Researcher: The problem here is a surface of two characters. On the polymerase beta nucleotidyltransferase domain-containing protein from Fusobacteriaceae, a greasy helical patch of phenylalanine and leucine sits beside a rim of lysine, arginine, aspartate and glutamate. A binder has to fill the first and pair its charges correctly along the second. The starting binder is a nanobody, numbered sequentially along the chain shown rather than by an antibody scheme.

Target sequence: MKEIKDIILEELSEIEKEIVYIFGSYAKGEATRSSDVDIAVYSLKDYDSFDFFLKAQNISKRIKREVDLVQLKQSSTVFQKEVIENGKVIFERSAIEREKFELLVFKKYSRLNEERKKIIENYGVEL

Starting nanobody: QVQLQESGGGLVQAGGSLRLSCAASGNVSGIKAEGWYRQAPGKERELVAGILNNGDLSYADSVKGRFTISRDNAKNTVYLQMNSLKPEDTAVYYCAVFAGSGGSRYYIDDYWGQGTQVTVSS

The two are predicted to dock like this:
């Protein structure tokens, strides 16, 4: 049997992607055999949402679970932060570029809360 | 089960307009997405326009700016307004609905109308 990760990446092979996350209950290790699989794709390109919906259904048929498939670039900063903090990376083209993307999301999130990014970066570096 | 009733097709001159309707009935509470596909003779069926339950819209490049998909939630009806029609738009148009079946199913089922002919004369 192929792992769920392998099936997901196979079905996403046509997508030019930088990062793929699994998030939600499956990523937290709380999943049961019937738990949903939530997938976020970070791509520099915009893809058609209807095509993403159909790809999610193809994945769902193969893994026999409900699947949500989201384009992370088009999502809100709050949602991006949630995925980054609580998700698990199953694909990355470049670890350095992923780290840059994730830092940018935290910087944008801090701006929304009127907090300054340097405070966050200084604490993260010292830990 | 979802039942679909299509209407609005026909013969029209180039430059004209048509409005297709697709009324859904039966177990409509689980609808996640709706769309219009078309198939010309000798060609594969293609997505023309789609609408997700969150309101996101999709259009084929060949119809952008000419076709508009919309949904009336109260009537469970999806419309395709087709303006500036071209002979290349001649095809059988199919309404499609993607809905959760409930019960033991893990994924969305697709439901299709019988199709309505659109013929655009030059």
């Amino acid at each position: 049997m192929k792992e769920i990760k392998d099936i997901i990446l196979e079905e996403l092979s046509e997508i030019e992607k930088e990062i793929v996350y699994i998030f939600g209950s499956y990523a937290k290790g709380e999943a049961t055999r019937s738990s949903d699989v939530d997938i976020a794709v970070y791509s520099l390109k915009d893809y058609d949402s209807f095509d993403f919906f159909l790809k999610a259904q193809n994945i769902s048929k193969r893994i026999k679970r409900e699947v949500d498939l989201v384009q992370l670039k088009q999502s809100s900063t709050v949602f991006q932060k949630e995925v980054i903090e609580n998700g698990k990376v199953i694909f990355e083209r470049s670890a350095i570029e992923r780290e840059k993307f994730e830092l940018l999301v935290f910087k944008k999130y801090s701006r929304l809360n009127e907090e300054r990014k340097k405070i966050i970066e200084n604490y993260g570096v010292e830990l | 089960q979802v039942q679909l009733q299509e209407s609005g097709g026909g013969l029209v001159q180039a430059g004209g307009s048509l409005r297709l309707s697709c009324a859904a009935s039966g177990n409509v509470s689980g609808i996640k997405a709706e769309g219009w596909y078309r198939q010309a003779p000798g060609k594969e069926r293609e997505l023309v326009a789609g609408i997700l339950n969150n309101g996101d819209l999709s259009y084929a490049d060949s119809v952008k700016g000419r076709f508009t998909i919309s949904r009336d939630n109260a009537k469970n009806t999806v419309y395709l307004q087709m303006n500036s029609l071209k002979p290349e738009d001649t095809a059988v148009y199919y309404c499609a609905v993607f809905a959760g079946s409930g019960g033991s199913r893990y994924y969305i089922d697709d439901y299709w109308g019988q199709g309505t002919q659109v013929t655009v004369s030059s």

How does this nanobody meet the surface?

Modeller: In the predicted complex, binder residues K32, A33, L47, L52 and F98 pack around target F50 and F53, with L52 also reaching S49 and F98 reaching L54. Binder S58 hydrogen-bonds to target D48. From CDR3, Y106 lies on target K64 and R65, Y107 on K61, and I108 on Q57. All of this is computed, not measured: each effect is inferred by comparing interface scores between predicted structures.

Researcher: The first candidate carries A33->V/D56->E/S58->K. In the binder, A33 in CDR1 packs on target F50 and F53, D56 in CDR2 only brushes S49, and S58, also CDR2, bonds to D48. Would these replacements disrupt binding to the target?

Modeller: Yes, binding is predicted to be badly disrupted, and the template stays as it was. The model finds no reliable placement, so there are no new contacts to read. A lysine facing target D48 sounds favorable on charge alone, so simple chemistry doesn't explain the loss.

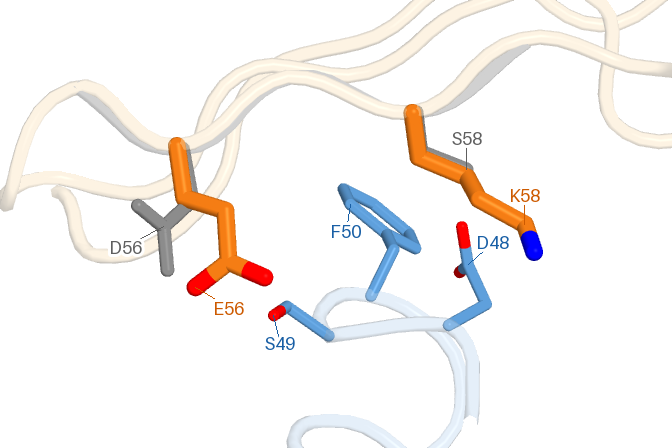
Close-up of S58->K and D56->E, laid onto the earlier design's pose, with target D48, S49 and F50; the old side chains are gray, the new ones orange and the target's residues blue. Throughout, dashed lines are the polar contacts of just the one model drawn; the description keeps to bonds found in a majority of the models.

Researcher: Next is L52->P/Y106->R. Binder L52 in CDR2 packs on target S49, F50 and F53, while Y106 in CDR3 covers K64 and R65. Summarise the binding consequence.

Modeller: Much reduced binding, by prediction; neither replacement is kept. Again the pose is too uncertain to interpret. One plausible reason is that arginine brings positive charge towards target K64 and R65, though the loss of L52 can't be separated from it.

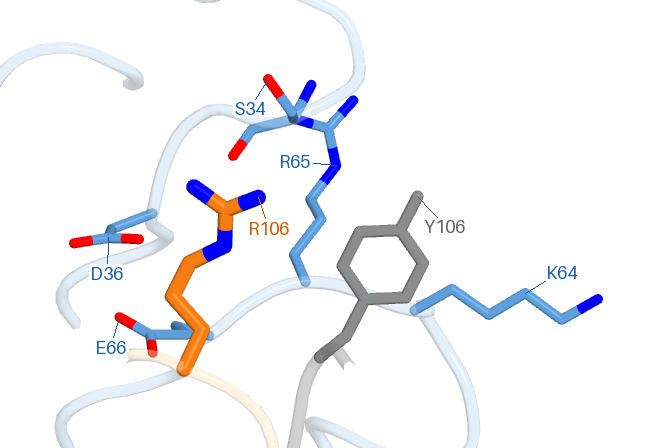
Close-up of Y106->R, laid onto the earlier design's pose, with target S34, D36, K64, R65 and E66.

Researcher: Y106->R returns in another candidate, G50->L/D56->T/Y106->R. G50 and D56, both in the binder's CDR2, make only slight contact with target F50 and S49 respectively, and Y106 still lies on K64 and R65. Does this trio bring about stronger binding than the template's?

Modeller: No, predicted binding weakens greatly, and the template is unchanged. No trustworthy interface emerges. The same charge clash may contribute, but three replacements arrive together and none can be blamed alone.

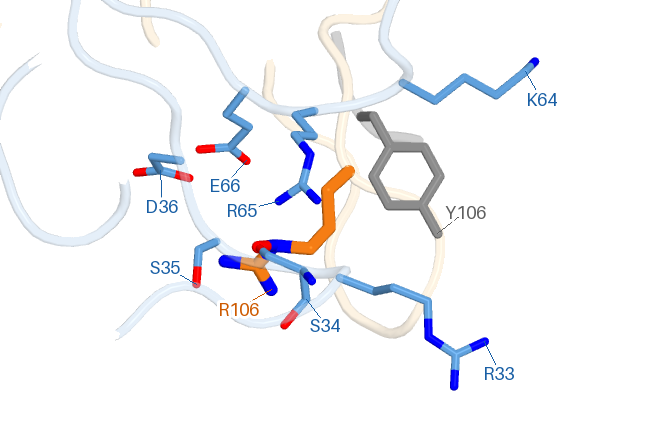
Close-up of Y106->R with target R33, S34, S35, D36, K64, R65 and E66.

Researcher: Consider L57->T/F98->Y. Binder L57 in CDR2 has no steady target contact, whereas F98 in CDR3 packs on F50, F53 and L54. Would this pair disrupt binding?

Modeller: No, it is predicted to enhance binding, and both replacements enter the template. Y98 stays on target F53 and L54 but leaves F50, which A33 also releases. T57 just grazes D48. Elsewhere, binder Y106 gains a backbone-to-backbone hydrogen bond with E66, Y107 adds packing on S60, and D110 forms a salt bridge with K61. Tyrosine probably suits this mixed surface because it keeps the aromatic ring while adding a polar group, though L57->T may share the credit.

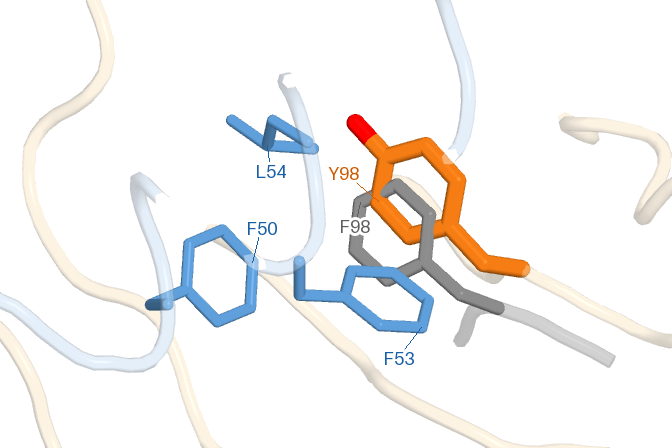
Close-up of F98->Y with target F50, F53 and L54.

Researcher: From that template comes Y98->L/I108->L/D110->R, all in CDR3. Y98 packs on target F53 and L54, I108 on F53 and Q57, and D110 pairs with K61. What is the binding consequence?

Modeller: Strongly reduced binding is predicted, so the template keeps all three original residues. The interface can't be placed with confidence. The likeliest single liability is D110->R, which swaps an attraction to target K61 for a repulsion, but the combination doesn't prove it.

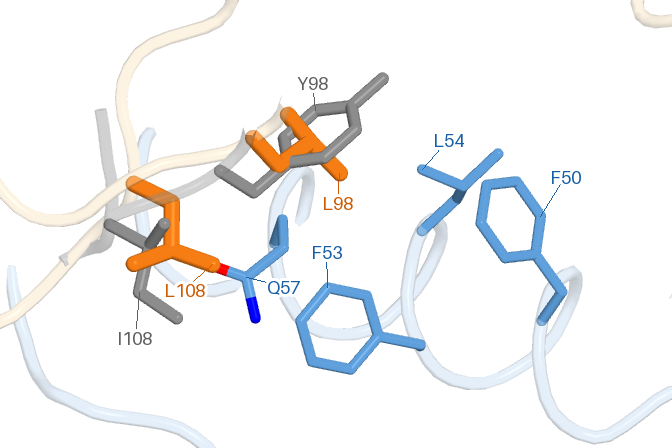
Close-up of I108->L and Y98->L with target F50, F53, L54 and Q57.

Researcher: Now G35->Y/Y107->H. Binder G35 in CDR1 lightly touches target F50, and Y107 in CDR3 packs on S60 and K61. Is stronger binding than the template's expected?

Modeller: No, binding is expected to weaken by a large margin, and the template stands. The contacts are lost to an unreliable pose. Perhaps the bulky tyrosine has too little room where glycine sat, although the histidine may also matter.

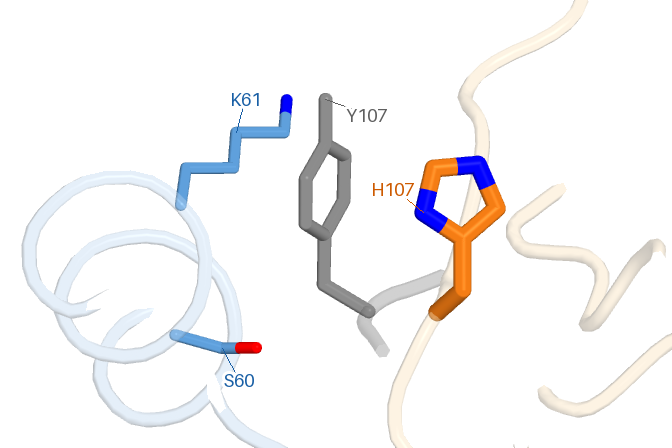
Close-up of Y107->H, laid onto the earlier design's pose, with target S60 and K61.

Researcher: G35->Y appears again, this time as A33->W/G35->Y. Both positions are in CDR1; A33 packs on target F53 and G35 barely meets F50. Would the pair disrupt binding?

Modeller: Yes, severely, according to the prediction, and neither is adopted. No dependable arrangement survives. Two large aromatic rings replace two of the smallest side chains, so crowding is a reasonable suspicion.

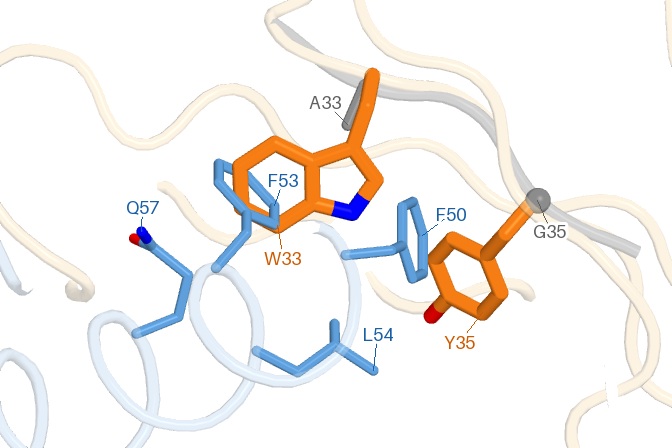
Close-up of A33->W and G35->Y, laid onto the earlier design's pose, with target F50, F53, L54 and Q57.

Researcher: A33 also changes in A33->K/I51->V. In the template it packs on target F53, and the neighboring CDR2 residue I51 makes marginal contact with F50. Summarise the effect on binding.

Modeller: Greatly reduced binding is predicted, and the template remains. The model offers no firm pose. Lysine puts a long, charged chain against a greasy patch, which probably costs more than the mild trimming of I51, but the two aren't tested apart.

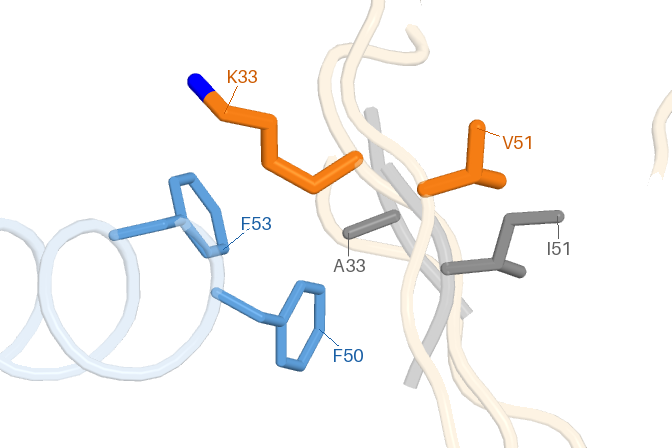
Close-up of A33->K and I51->V with target F50 and F53.

Researcher: What about G50->P/S58->G, both in CDR2? Binder G50 slightly touches target F50, while S58 bonds to D48 and packs on F50. Does this bring stronger binding than the template?

Modeller: No, binding is predicted to weaken, plainly though not drastically, so both are dropped. Here the interface can be read. P50 now packs on target F50, as does Y98, but G58 has no steady contact. Y106 swaps its backbone bond with E66 for packing there, and Y107 leaves S60 and K61. Glycine has no side chain with which to replace serine's bond to D48, a likely part of the cost.

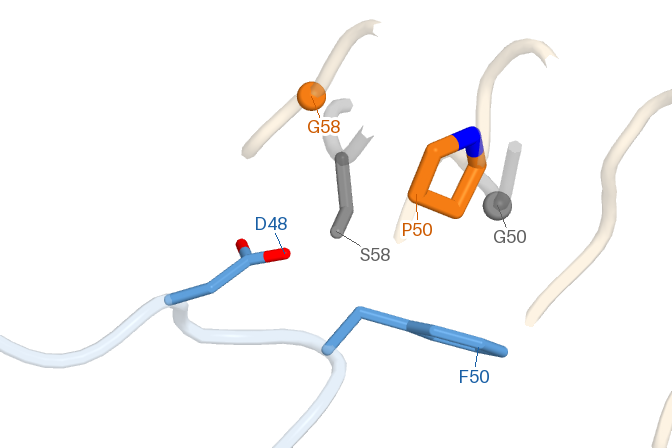
Close-up of S58->G and G50->P with target D48 and F50.

Researcher: The following candidate is G50->E/I108->V. G50 still has only a faint contact with target F50, and I108 in CDR3 packs on F53 and Q57. Would it disrupt binding?

Modeller: Yes, a large disruption is predicted, and the template is untouched. No contacts can be assigned with confidence. Glutamate places a charge next to target F50, an unpromising match, while I108->V is a gentle change; that points to position 50 without settling it.

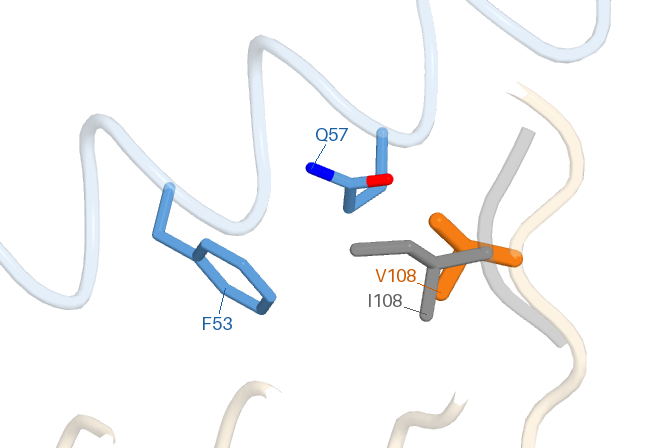
Close-up of I108->V, laid onto the earlier design's pose, with target F53 and Q57.

Researcher: Position 108 changes differently in E34->M/G100->R/I108->T. Binder E34 in CDR1 barely reaches target F50, G100 in CDR3 has no steady contact, and I108 packs on F53 and Q57. What is the consequence for binding?

Modeller: Enhanced binding is predicted, and all three join the template. M34 still barely reaches target F50, but R100 packs on E66. T108 keeps Q57, gives up F53, and hydrogen-bonds to E66 through both its backbone and its side chain. K32 gains a salt bridge with E66, and Y107 packs on R65. Y106 loses its packing on R65 and its backbone bond with E66. The new polar and charged partners for E66 probably help, with credit shared among the three.

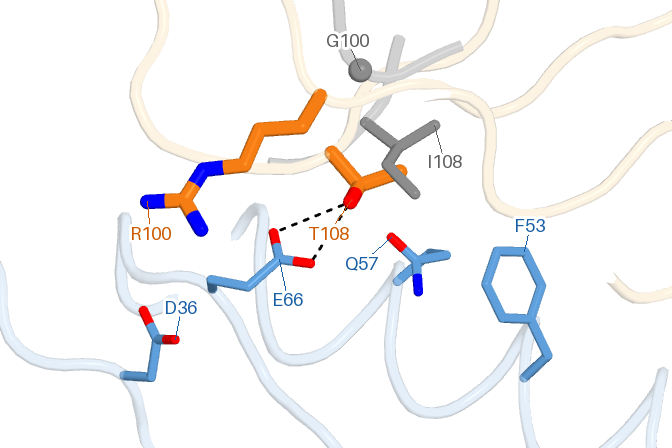
Close-up of I108->T and G100->R with target D36, F53, Q57 and E66.

Researcher: Now V28->I/S104->G. V28 is in the binder's CDR1 and S104 in CDR3, and neither has steady contact with the target. Is stronger binding than the template's predicted?

Modeller: Yes, stronger binding is predicted, and both replacements are carried forward. Neither new residue touches the target. Binder T108 gains a backbone hydrogen bond to Q57, while R100 loses its packing on E66. The contacts don't show how such remote changes produce the gain.

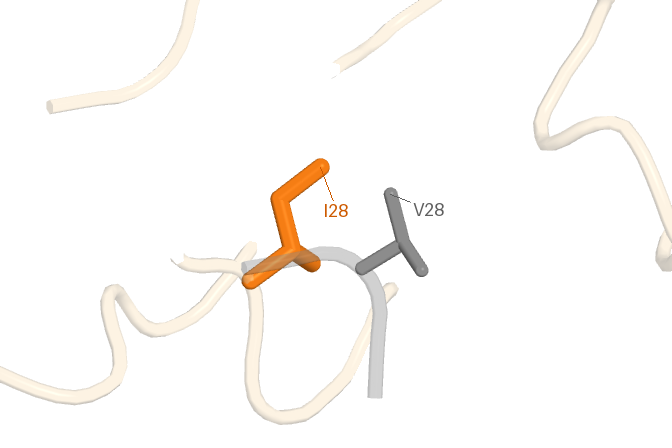
Close-up of V28->I, with no target residue close enough to be drawn.

Researcher: Next comes Y107->K/D110->I. In this template, binder Y107 packs on target K64, R65 and E66, and D110 holds its salt bridge with K61. Would the pair disrupt binding?

Modeller: Yes, binding is predicted to be plainly weaker, so neither is retained. K107 keeps only E66, and I110 has no steady contact. K32 also loses a salt bridge with D68, Y106 its packing on S34, and T108 its backbone bond to Q57. Isoleucine cannot pair with target K61 as aspartate does, which likely accounts for part of the loss.

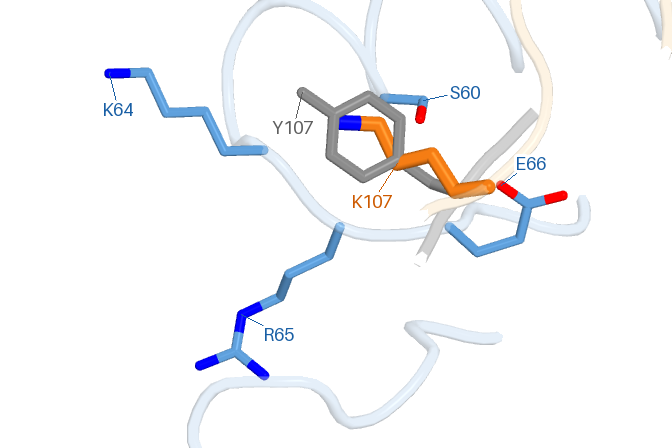
Close-up of Y107->K with target S60, K64, R65 and E66.

Researcher: Consider Y98->F/T108->L. Binder Y98 packs on target F53 and L54. T108 packs on Q57, makes backbone hydrogen bonds to Q57 and E66, and bonds to E66 through its side chain too. Summarise the outcome.

Modeller: Sharply reduced binding is predicted, and the template keeps Y98 and T108. F98 holds the same two contacts, but L108 merely packs on target F53 and Q57. K32 loses its salt bridges with E66 and D68, and Y107 leaves E66, though Y106 regains a backbone bond there. Leucine can't supply threonine's side-chain hydrogen bond, a probable contributor.

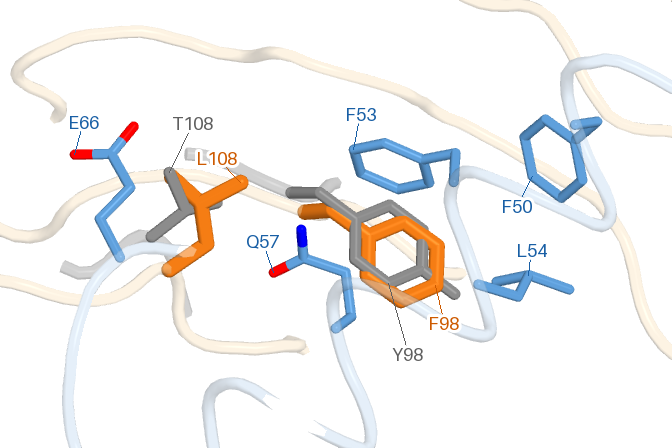
Close-up of T108->L and Y98->F with target F50, F53, L54, Q57 and E66.

Researcher: Then there is G50->Y/D109->S. G50 in CDR2 barely touches target F50, and D109 in CDR3 barely touches K61. Does it bind more strongly than the template?

Modeller: No, much weaker binding is predicted, and the template is unaltered. The complex has no credible pose. An aromatic side chain might be expected to like target F50, so lack of room at position 50 is the more likely difficulty, with D109->S an unresolved companion.

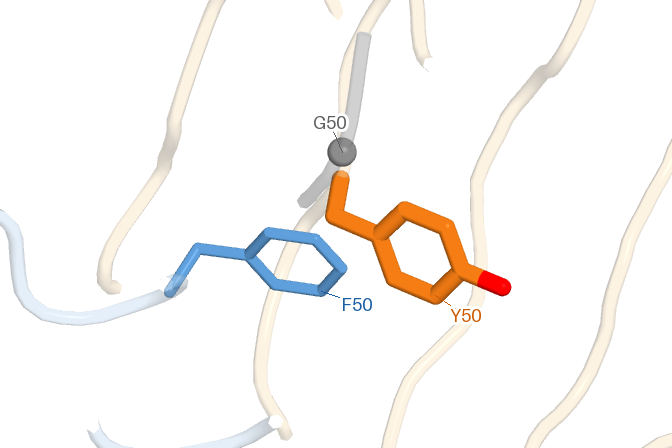
Close-up of G50->Y with target F50.

Researcher: Another candidate is G30->S/R105->S/D110->E. Binder G30 in CDR1 and R105 in CDR3 have no steady target contact; D110 pairs with K61. Would these three disrupt binding?

Modeller: No, predicted binding looks undisturbed, and the template stays as it is. S30 and S105 remain without steady contacts, and E110 keeps the salt bridge with target K61. Aspartate and glutamate carry the same negative charge, which fits the flat result.

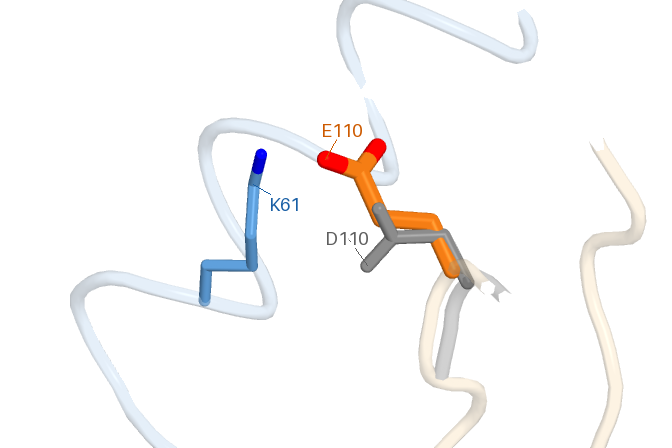
Close-up of D110->E with target K61.

Researcher: What follows from S58->H/R100->K/Y106->W? Binder S58 bonds to target D48 and packs on F50, R100 lightly touches E66, and Y106 packs on S34.

Modeller: Binding is predicted to fall heavily, and none of the three is kept. K100 does gain packing and a salt bridge with target E66, but H58 retains only F50, and W106 leaves S34 for a faint touch on E66. K32 loses D68, and T108 its backbone bond to Q57. One new charge pair evidently doesn't offset the rest; the larger ring at 106 may fit poorly.

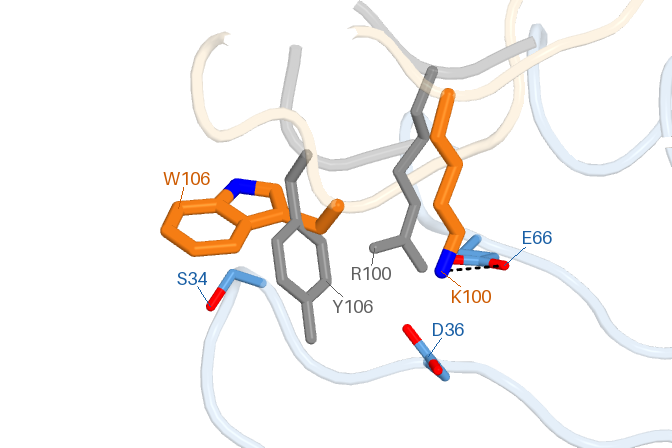
Close-up of Y106->W and R100->K with target S34, D36 and E66.

Researcher: And K32->Y/T108->Y? Binder K32 packs on target F53 and pairs with E66 and D68, while T108 has its packing on Q57 and its hydrogen bonds to Q57 and E66. Is stronger binding expected?

Modeller: No, far weaker binding is expected, and the template is retained. Y32 still packs on target F53 but has no positive charge for E66 and D68, a likely cost. Y108 packs on F53 and keeps a backbone bond to Q57, losing those to E66. Y106 moves from S34 to K64 and gains a backbone bond to S60, S58 packs on D48, and Y107 leaves K64 and R65.

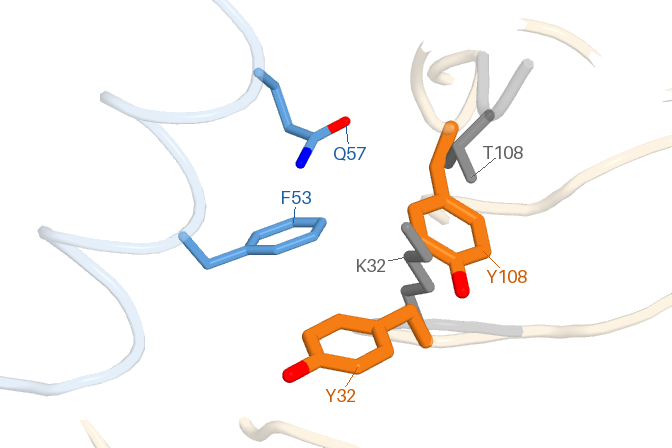
Close-up of T108->Y and K32->Y, with the old binder laid onto the new pose, and target F53 and Q57.

Researcher: Which design is the overall best?

Modeller: The template that has stood since V28->I/S104->G. It combines those two with L57->T, F98->Y, E34->M, G100->R and I108->T, and its predicted binding is far better than the starting nanobody's.

Final nanobody: QVQLQESGGGLVQAGGSLRLSCAASGNISGIKAMGWYRQAPGKERELVAGILNNGDTSYADSVKGRFTISRDNAKNTVYLQMNSLKPEDTAVYYCAVYARSGGGRYYTDDYWGQGTQVTVSS

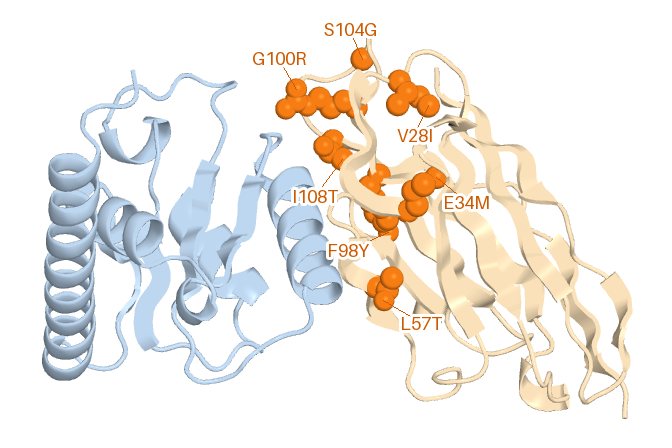
The whole final complex, target pale blue and binder pale orange, with the side chains that differ from the start as orange spheres.

Researcher: So what does this target want from a binder?

Modeller: The predictions favor a compact, greasy center with matched charges around it. Against target F50 and F53, they favor leucine at binder positions 47 and 52, though 47 is never varied, and small alanine at 33, where valine, tryptophan and lysine all appear in losing combinations. Glycine looks best at 50, since leucine, proline, glutamate and tyrosine all accompany losses, and at 35, where tyrosine fails twice. Tyrosine at 98 is favored over phenylalanine or leucine, always with other changes alongside.

Around the rim, lysine at 32 suits target E66 and D68, and an acid at 110 suits K61: aspartate and glutamate look equivalent, while arginine and isoleucine come with losses. Threonine at 108 serves Q57 and E66 better than the bulkier residues tried there. Serine at 58 answers D48, with lysine, glycine and histidine all faring worse in company. Aspartate at 56 bonds to S49 in the final model, and neither glutamate nor threonine appears in a winning candidate. Tyrosines at 106 and 107 are also worth keeping.

What the predictions advise against is bulk at the tight glycine and alanine positions, positive charge facing K61, and trading away the partners of E66. Most replacements are tested together, so these are leanings rather than proofs, and whether any of these designs really binds is unknown.